# Tuning a minibinder against a Rhodoplanes roseus nucleotidyl transferase domain

The target is a polymerase nucleotidyl transferase domain-containing protein from Rhodoplanes roseus, and the sequence used here may be a single domain of it.

Target sequence: MERCRGSTGPGGPRSDTPVVRGHWNARACRIMFQEPKIERVMSRDDIIQRIRARAEAVKAFGATALYIYGSRARGDGRTDSDLDVFVDFDPSRFSYVELVGLEDMLSRELELKVQLGTHDALHPLMKSRIEREAIRVL

The binder is a helical miniprotein of 73 residues.

Starting sequence: PEDEELLKELKSLLAEGKFPPNLKKAIIYLVRKIRGHPKMKEALEKIISALKSGDRQAIKDAFRFMMFIAEQQ

Computed backbone of the complex, before any changes:
Amino acid sequence: MERCRGSTGPGGPRSDTPVVRGHWNARACRIMFQEPKIERVMSRDDIIQRIRARAEAVKAFGATALYIYGSRARGDGRTDSDLDVFVDFDPSRFSYVELVGLEDMLSRELELKVQLGTHDALHPLMKSRIEREAIRVL
Amino acid sequence: PEDEELLKELKSLLAEGKFPPNLKKAIIYLVRKIRGHPKMKEALEKIISALKSGDRQAIKDAFRFMMFIAEQQ
Repeated sequence: MERCRGSTGPGGPRSDTPVVRGHWNARACRIMFQEPKIERVMSRDDIIQRIRARAEAVKAFGATALYIYGSRARGDGRTDSDLDVFVDFDPSRFSYVELVGLEDMLSRELELKVQLGTHDALHPLMKSRIEREAIRVL
Repeated sequence: PEDEELLKELKSLLAEGKFPPNLKKAIIYLVRKIRGHPKMKEALEKIISALKSGDRQAIKDAFRFMMFIAEQQ
């Protein structure tokens, strides 16, 4: 639910007509100002569907598989939780430039802060747990 | 100038540090693309500091800065 949308009582004078900071068009506001939004917590299934809708862009960066994990994959994420993601990749096509670019692209597409890593960079002590909870999206 | 001293420091850091080859290659590529930019010194300082700290987020942020500068050229 939206942060800027305090509880407007029934029959209150607040129209929820989107304006800049005055709420909306919420999409235009977020695009223009990069502001957090007034929307429900995006479900895990919504996140998966949005990533899959961009599958060709993800693969164009050189990723060969993409997984989500952490609180949003478990279903216990909050509105402001990061999305934890790791990828498998083609080493001939995927460098740190592609990693940062892919992270930025996903953050924009999902309107979430994405924490992107590679499969081989998972912390050794946590790797088994992360692999067990991870959901393969691509 | 000071950029050349920072470049020497960066080269030494990359040679001595245990960084993945794909990270090293990307740094070299971006540094070449931003050479001559007025903010090259700031970019070099940010990536050197981030590499010394080992902070993954700082390294990503330093890359974002270099990529932004590179797009201006």

The site lies along a target helix that presents aromatic Tyr96, hydrophobic Val97 and Val100, and acidic Glu103 and Asp104. A loop running from Pro91 to Ser95 leads into it, with strand residues Phe89, Gln115 and Leu116 nearby. The binder meets the site with its helices 2 and 4.

All structures here, and all judgments of whether binding rises or falls, are computed rather than measured. Each variant is built on and compared with the reference, the best design so far.

## 1. Leu30Gly/Gln57Arg/Phe63Tyr

In the starting binder, Leu30 rests on target Val97, Gln57 grazes Gln115, and Phe63 lies against Tyr96. The Leu30Gly/Gln57Arg/Phe63Tyr variant is predicted to bind the target worse. No reliable model of the complex emerges. Removing the leucine side chain and adding a hydroxyl at position 63 could each disturb hydrophobic packing, but the substitutions cannot be judged separately.

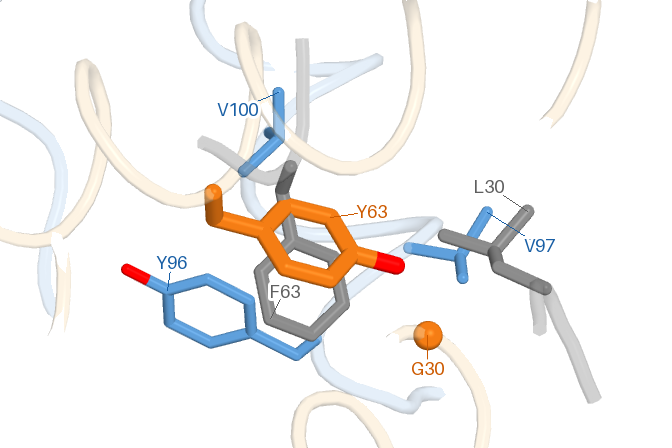
Binder Phe63Tyr and Leu30Gly beside target Tyr96, Val97 and Val100, with old side chains gray, new ones orange and target residues blue. Here and below, any dashes link polar atoms that lie close in one sampled model; the description keeps to bonds found in a majority of the models.

## 2. Lys41Gly/Ser49Ala/Arg56Thr

Binder Lys41 and Ser49, in helix 3, have no lasting contact with the target, while Arg56 in helix 4 brushes target Tyr96 and Ala121. With Lys41Gly/Ser49Ala/Arg56Thr, the binder's predicted hold tightens, and this variant becomes the reference. Thr56 only skims Tyr96 and the other two positions remain uninvolved, so the contacts do not explain the gain.

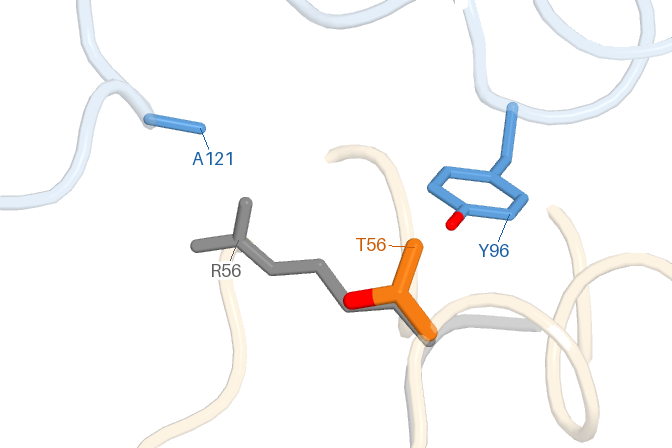
Binder Arg56Thr near target Tyr96 and Ala121.

## 3. Phe63His

Binder Phe63, in helix 4, sets its ring against target Tyr96. For the Phe63His variant, the interface is computed to bind far worse. The binder can no longer be placed with confidence. Histidine keeps a ring but is smaller and more polar, which suggests that this spot needs a hydrophobic surface.

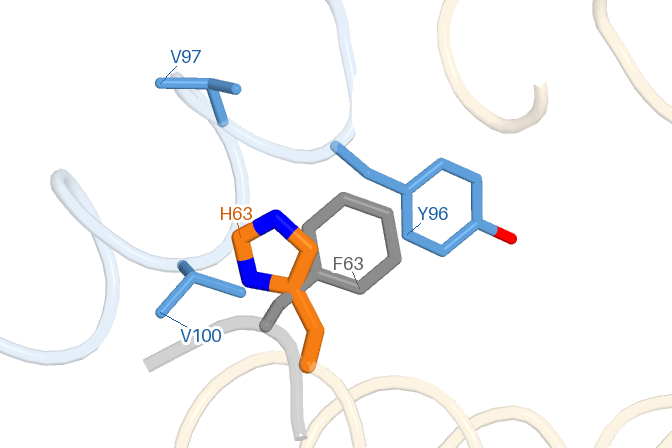
Binder Phe63His with target Tyr96, Val97 and Val100.

## 4. Asn22Arg/Phe63Gln

Binder Asn22, in helix 2, lightly touches target Phe94, Ser95 and Tyr96, and Phe63 sits on Tyr96. Introduced into the reference, Asn22Arg/Phe63Gln produces a large loss in predicted binding. The bound arrangement is uncertain. A polar side chain at 63 is a plausible cause, as with histidine, although the bulky arginine may contribute.

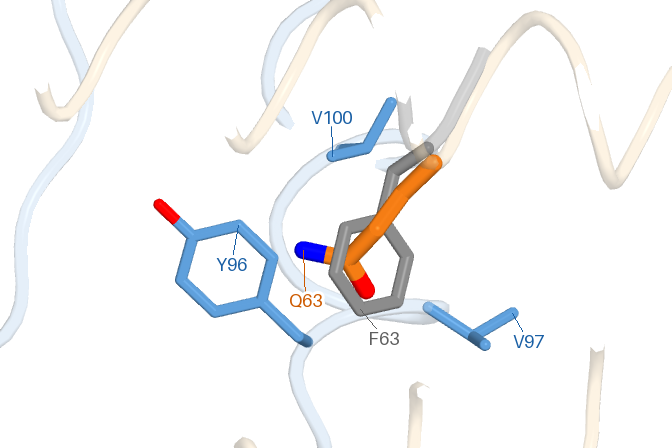
Binder Phe63Gln, overlaid on the earlier design's pose, with target Tyr96, Val97 and Val100.

## 5. Asn22Val

Here binder Asn22, with its glancing contacts to target Phe94, Ser95 and Tyr96, changes alone. The Asn22Val variant is predicted to bind the target far better and becomes the reference.

Val22 nestles against target Phe89, Phe94 and Ser95, and its backbone hydrogen-bonds to that of Tyr96. Binder Lys25 now lies on Ser95 and hydrogen-bonds to the backbone of Pro91 and Phe94, while binder Lys60 loses its packing against Tyr96. A compact nonpolar side chain probably suits the phenylalanines better than an amide does, letting helix 2 settle against the loop.

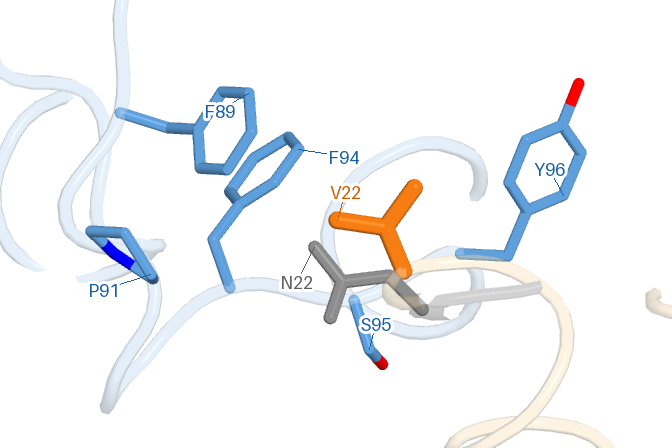
Binder Asn22Val among target Phe89, Pro91, Phe94, Ser95 and Tyr96.

## 6. Phe63His

Histidine again replaces binder Phe63 against target Tyr96, this time with Val22 present. With Phe63His, the modelled hold on the target loosens sharply. There is again no dependable pose, so the added loop contacts apparently cannot compensate for a polar ring here.

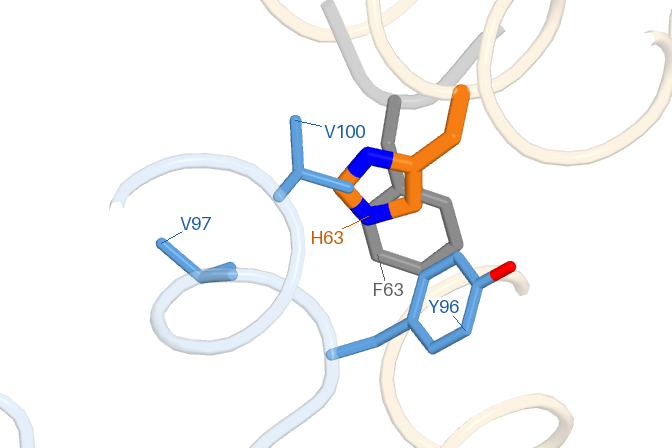
Binder Phe63His next to target Tyr96, Val97 and Val100.

## 7. Lys52Glu

Binder Lys52, in helix 3, makes no persistent contact with the target. For the Lys52Glu variant, the interface is predicted to bind worse. Glu52 makes none either, so contacts offer no explanation. The charge reversal might make the binder less compatible with an acidic site.

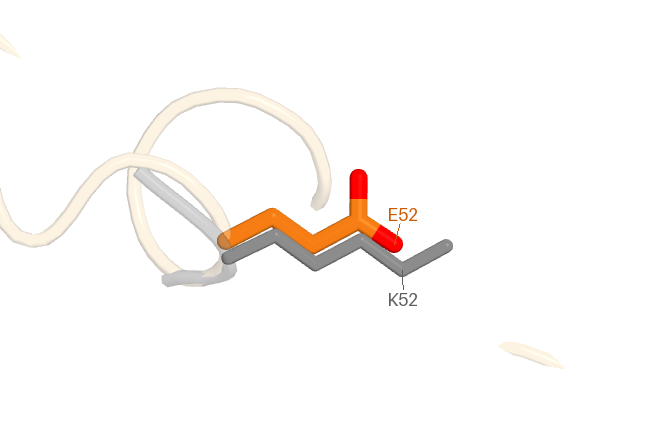
Binder Lys52Glu, with no target residue close enough to be drawn.

## 8. Lys60Glu/Phe63Tyr/Arg64Lys

In helix 4, binder Lys60 forms a salt bridge with target Glu103 and a hydrogen bond to the Leu116 backbone, and Arg64 pairs with Glu103 and Asp104. Both lean on Val100, while Phe63 meets Tyr96. Introduced into the reference, Lys60Glu/Phe63Tyr/Arg64Lys produces a large loss in computed binding. The complex cannot be modelled reliably. Repulsion between Glu60 and target Glu103 is a likely factor, though it is not tested alone.

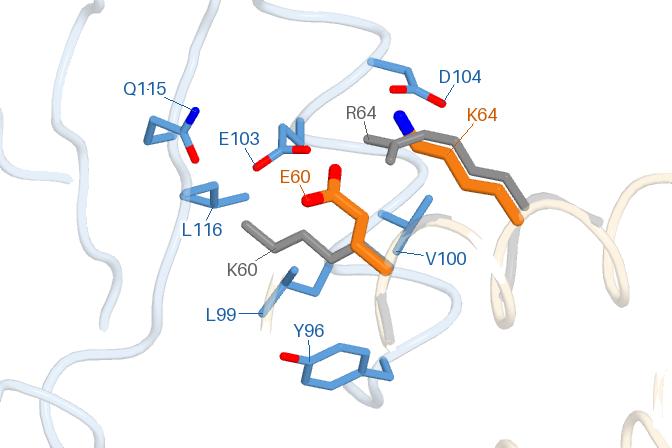
Binder Lys60Glu and Arg64Lys, overlaid on the earlier design's pose, with target Val100, Glu103, Asp104 and Leu116.

## 9. Lys60Tyr

This variant changes only binder Lys60, the partner of target Val100, Glu103 and Leu116. The Lys60Tyr variant is expected to bind the target far worse. Its position on the target is unresolved. Lysine offers a flexible hydrocarbon stem with a charged tip, a combination that a rigid, neutral ring probably cannot replace.

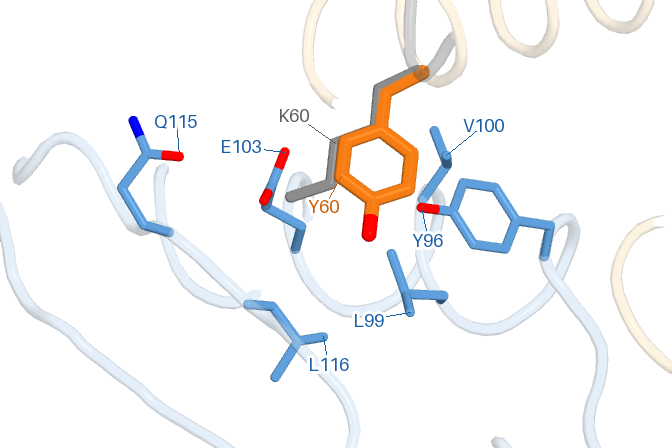
Binder Lys60Tyr, overlaid on the earlier design's pose, with target Val100, Glu103 and Leu116.

## 10. Gln57Met/Phe63Leu/Arg64Lys

Binder Gln57 grazes target Gln115, Phe63 rests on Tyr96, and Arg64 lies across Val100 to reach Glu103 and Asp104. With Gln57Met/Phe63Leu/Arg64Lys, the predicted hold loosens.

Met57 brushes target Lys113 and Gln115, Leu63 still meets Tyr96, and Lys64 keeps Val100 and Asp104 but loses Glu103. Binder Val22 gains packing against Tyr96 as Ile59 loses it, and Lys25 drops its hydrogen bond to Phe94. Leucine and lysine seem to preserve the general chemistry with a poorer fit, although no single substitution can be blamed.

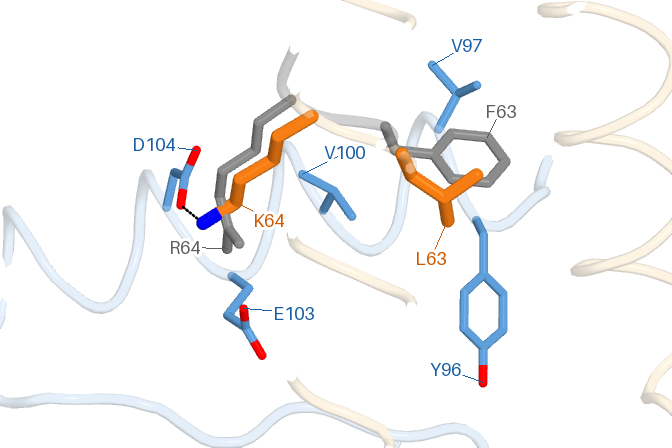
Binder Arg64Lys and Phe63Leu with target Tyr96, Val97, Val100, Glu103 and Asp104.

## 11. Tyr29Thr

Binder Tyr29, in helix 2, only just reaches target Val97. For the Tyr29Thr variant, the interface is computed to bind worse. Thr29 has no stable target contact, and binder Lys25 lets go of Pro91, Phe94 and Ser95. New packing of binder Lys60 on Tyr96 and Phe63 on Val97 does not make up for this. The tyrosine may help indirectly, by keeping helix 2 oriented toward the loop.

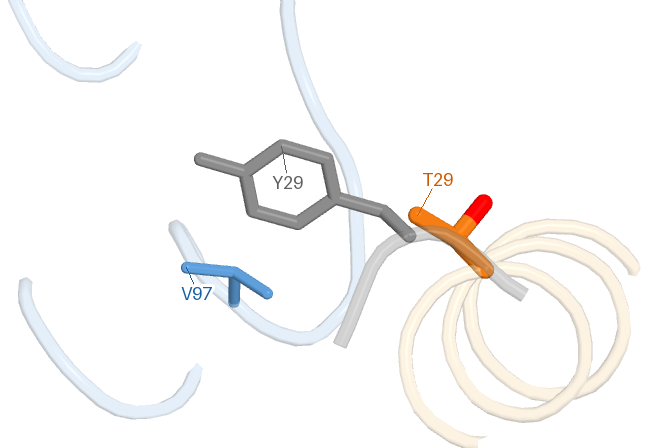
Binder Tyr29Thr near target Val97.

## 12. Lys60Val

Binder Lys60 stretches past target Val100 to Glu103 and the Leu116 backbone. Introduced into the reference, Lys60Val produces a steep loss in predicted binding. No trustworthy pose is found. Small valine and large tyrosine both fare badly, which points to a need for lysine's charge and flexible reach.

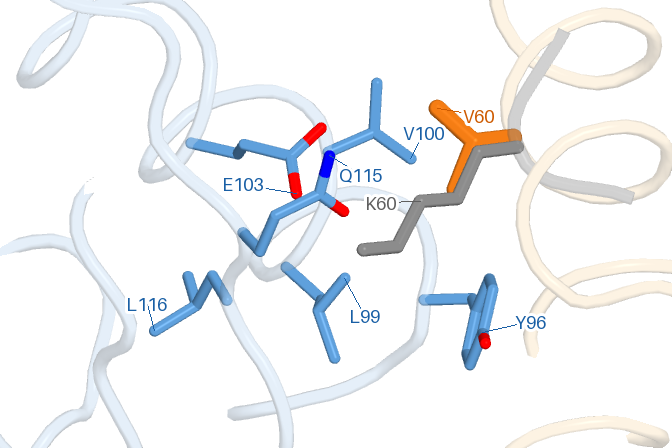
Binder Lys60Val, overlaid on the earlier design's pose, with target Val100, Glu103 and Leu116.

## 13. Ala26Val

Binder Ala26, in helix 2, sits against target Tyr96. The Ala26Val variant is predicted to bind the target far worse. It has no well-defined placement. There is probably too little room for a branched side chain, which would push the helix away from the tyrosine.

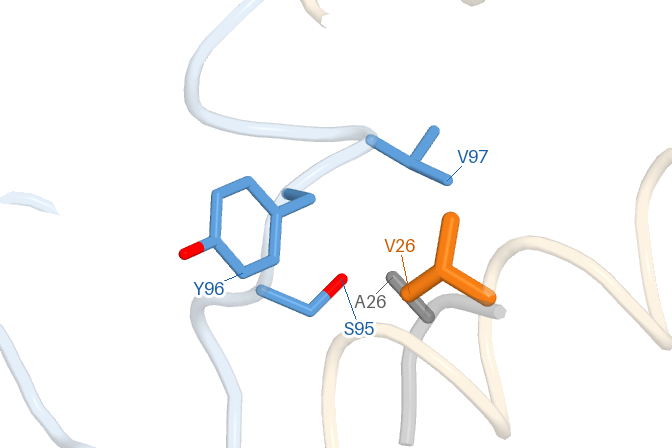
Binder Ala26Val facing target Ser95, Tyr96 and Val97.

## 14. Lys25Thr/Phe63Ala/Arg64Met

Binder Lys25 engages the target loop at Pro91, Phe94 and Ser95, Phe63 contacts Tyr96, and Arg64 meets Val100, Glu103 and Asp104. With Lys25Thr/Phe63Ala/Arg64Met, the computed hold loosens greatly. The model is too uncertain to show new contacts. Threonine lacks lysine's reach, alanine has no ring and methionine has no charge, so several parts of the interface may suffer at once.

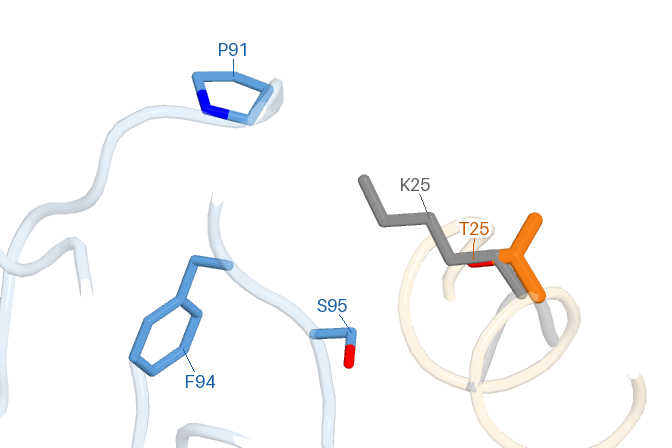
Binder Lys25Thr, overlaid on the earlier design's pose, with target Pro91, Phe94 and Ser95.

## 15. Gln57Thr/Arg64Met

Binder Gln57 skims target Gln115, while Arg64 covers Val100 and pairs with Glu103 and Asp104. For the Gln57Thr/Arg64Met variant, the interface is expected to bind far worse. No convincing bound structure results. Methionine's inability to form salt bridges is a likely reason, though threonine, a poor helix former, could also matter.

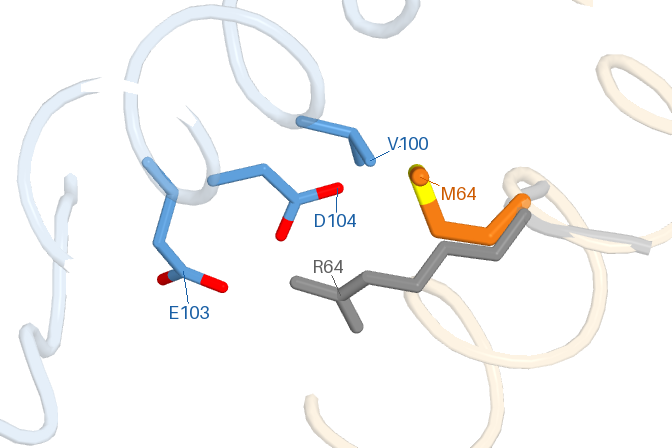
Binder Arg64Met, overlaid on the earlier design's pose, with target Val100, Glu103 and Asp104.

## 16. Ala26Gly/Gln57Asn

Binder Ala26 presses on target Tyr96, and Gln57 lightly touches Gln115. Introduced into the reference, Ala26Gly/Gln57Asn produces a gain in predicted binding, and both substitutions are carried forward.

Gly26 grazes target Ser95, Tyr96 and Val97, and Asn57 keeps a faint contact with Gln115. Binder Val22 gains packing against Tyr96, and Phe63 against Val97. Removing the methyl group may let the surfaces draw closer, consistent with the result for valine at 26, but a contribution from Asn57 cannot be excluded.

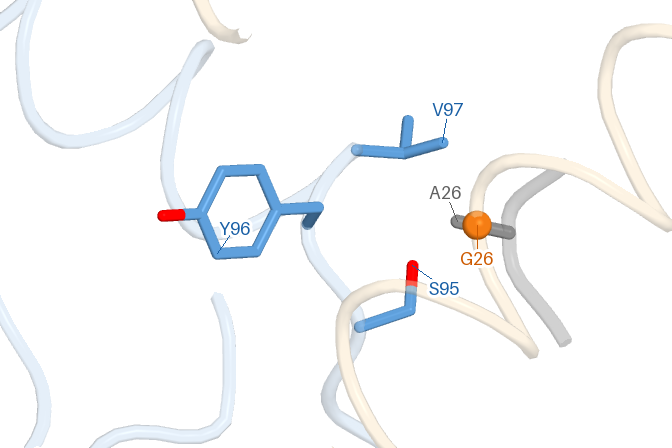
Binder Ala26Gly facing target Ser95, Tyr96 and Val97.

## 17. Asn57Arg/Ile59Ser/Arg64Trp

Binder Asn57 brushes target Gln115, Ile59 lies against Tyr96, and Arg64 rests on Val100 and Asp104 while forming salt bridges with Glu103 and Asp104. The Asn57Arg/Ile59Ser/Arg64Trp variant is predicted to bind the target far worse.

Arg57 still only brushes Gln115, and Ser59 scarcely reaches Tyr96, which binder Lys60 now contacts. Trp64 packs against target Pro13, Val100 and Asp104 but forms no salt bridge. The new packing probably cannot repay the combined loss of charge pairing and the isoleucine's hydrophobic surface.

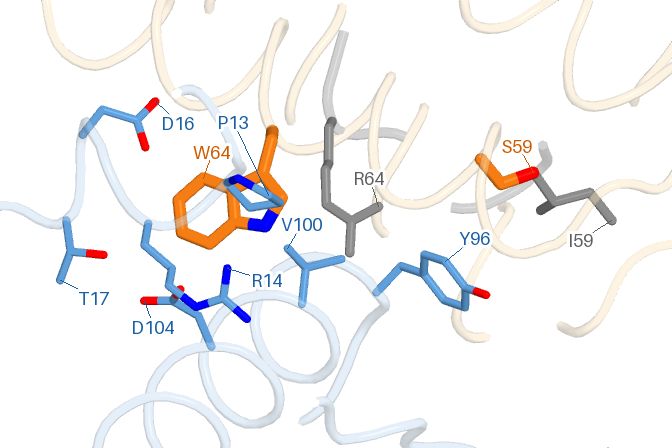
Binder Arg64Trp and Ile59Ser with target residues including Pro13, Tyr96, Val100 and Asp104.

## 18. Val22Tyr/Thr56Met/Lys60Asn

Binder Val22 fits among target Phe89, Phe94, Ser95 and Tyr96, Thr56 grazes Tyr96, and Lys60 engages Val100, Glu103 and Leu116. With Val22Tyr/Thr56Met/Lys60Asn, the modelled hold loosens severely. The binder's placement is unreliable. Losing Lys60 could be enough, judging by the single substitutions there, and tyrosine may also crowd the loop.

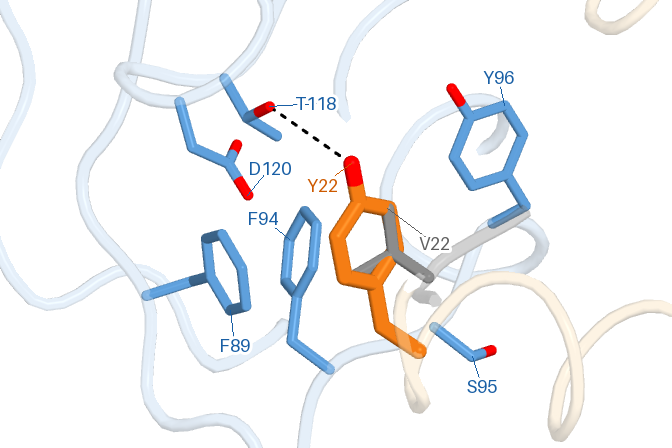
Binder Val22Tyr with target residues including Phe89, Phe94, Ser95 and Tyr96.

## The final design and what the target favors

The best design is variant 16, which carries Asn22Val/Ala26Gly/Lys41Gly/Ser49Ala/Arg56Thr/Gln57Asn. It is predicted to bind far better than the starting binder, and its interface is modelled with confidence.

Final sequence: PEDEELLKELKSLLAEGKFPPVLKKGIIYLVRKIRGHPKMGEALEKIIAALKSGDTNAIKDAFRFMMFIAEQQ

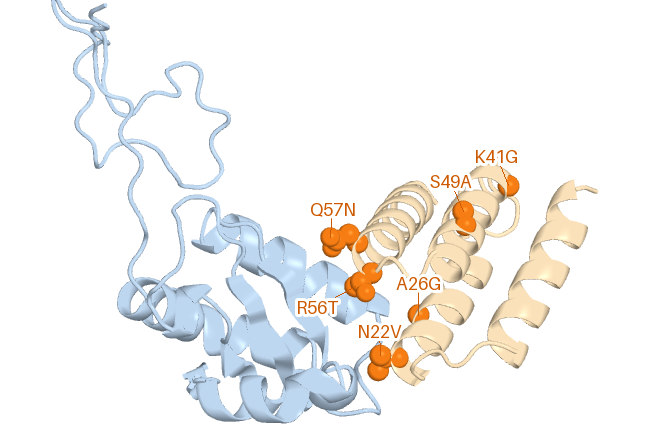
The whole final complex, with the target pale blue, the binder pale orange and side chains that differ from the start as orange spheres.

The predictions favor a close hydrophobic fit to the target helix. Binder Val22, Leu23, Ile59 and Phe63 surround target Tyr96, while Leu30, Phe63 and Met67 cover the patch formed by Val97 and Val100. Phenylalanine is the preferred residue at 63 among those tried. At the target loop, the predictions favor a compact nonpolar residue at 22 and a very small one at 26, with Lys25 reaching the backbone of Pro91 and Tyr29 retained nearby.

Opposite target Glu103 and Asp104, they favor long, positively charged side chains at binder positions 60 and 64. The evidence is strongest for Lys60, since Arg64 is never changed alone. The changes to avoid, by these predictions, are a polar residue at 63, added bulk at 26, loss of positive charge at 60 or 64, and glutamate at 52, even though that position makes no lasting contact with the target.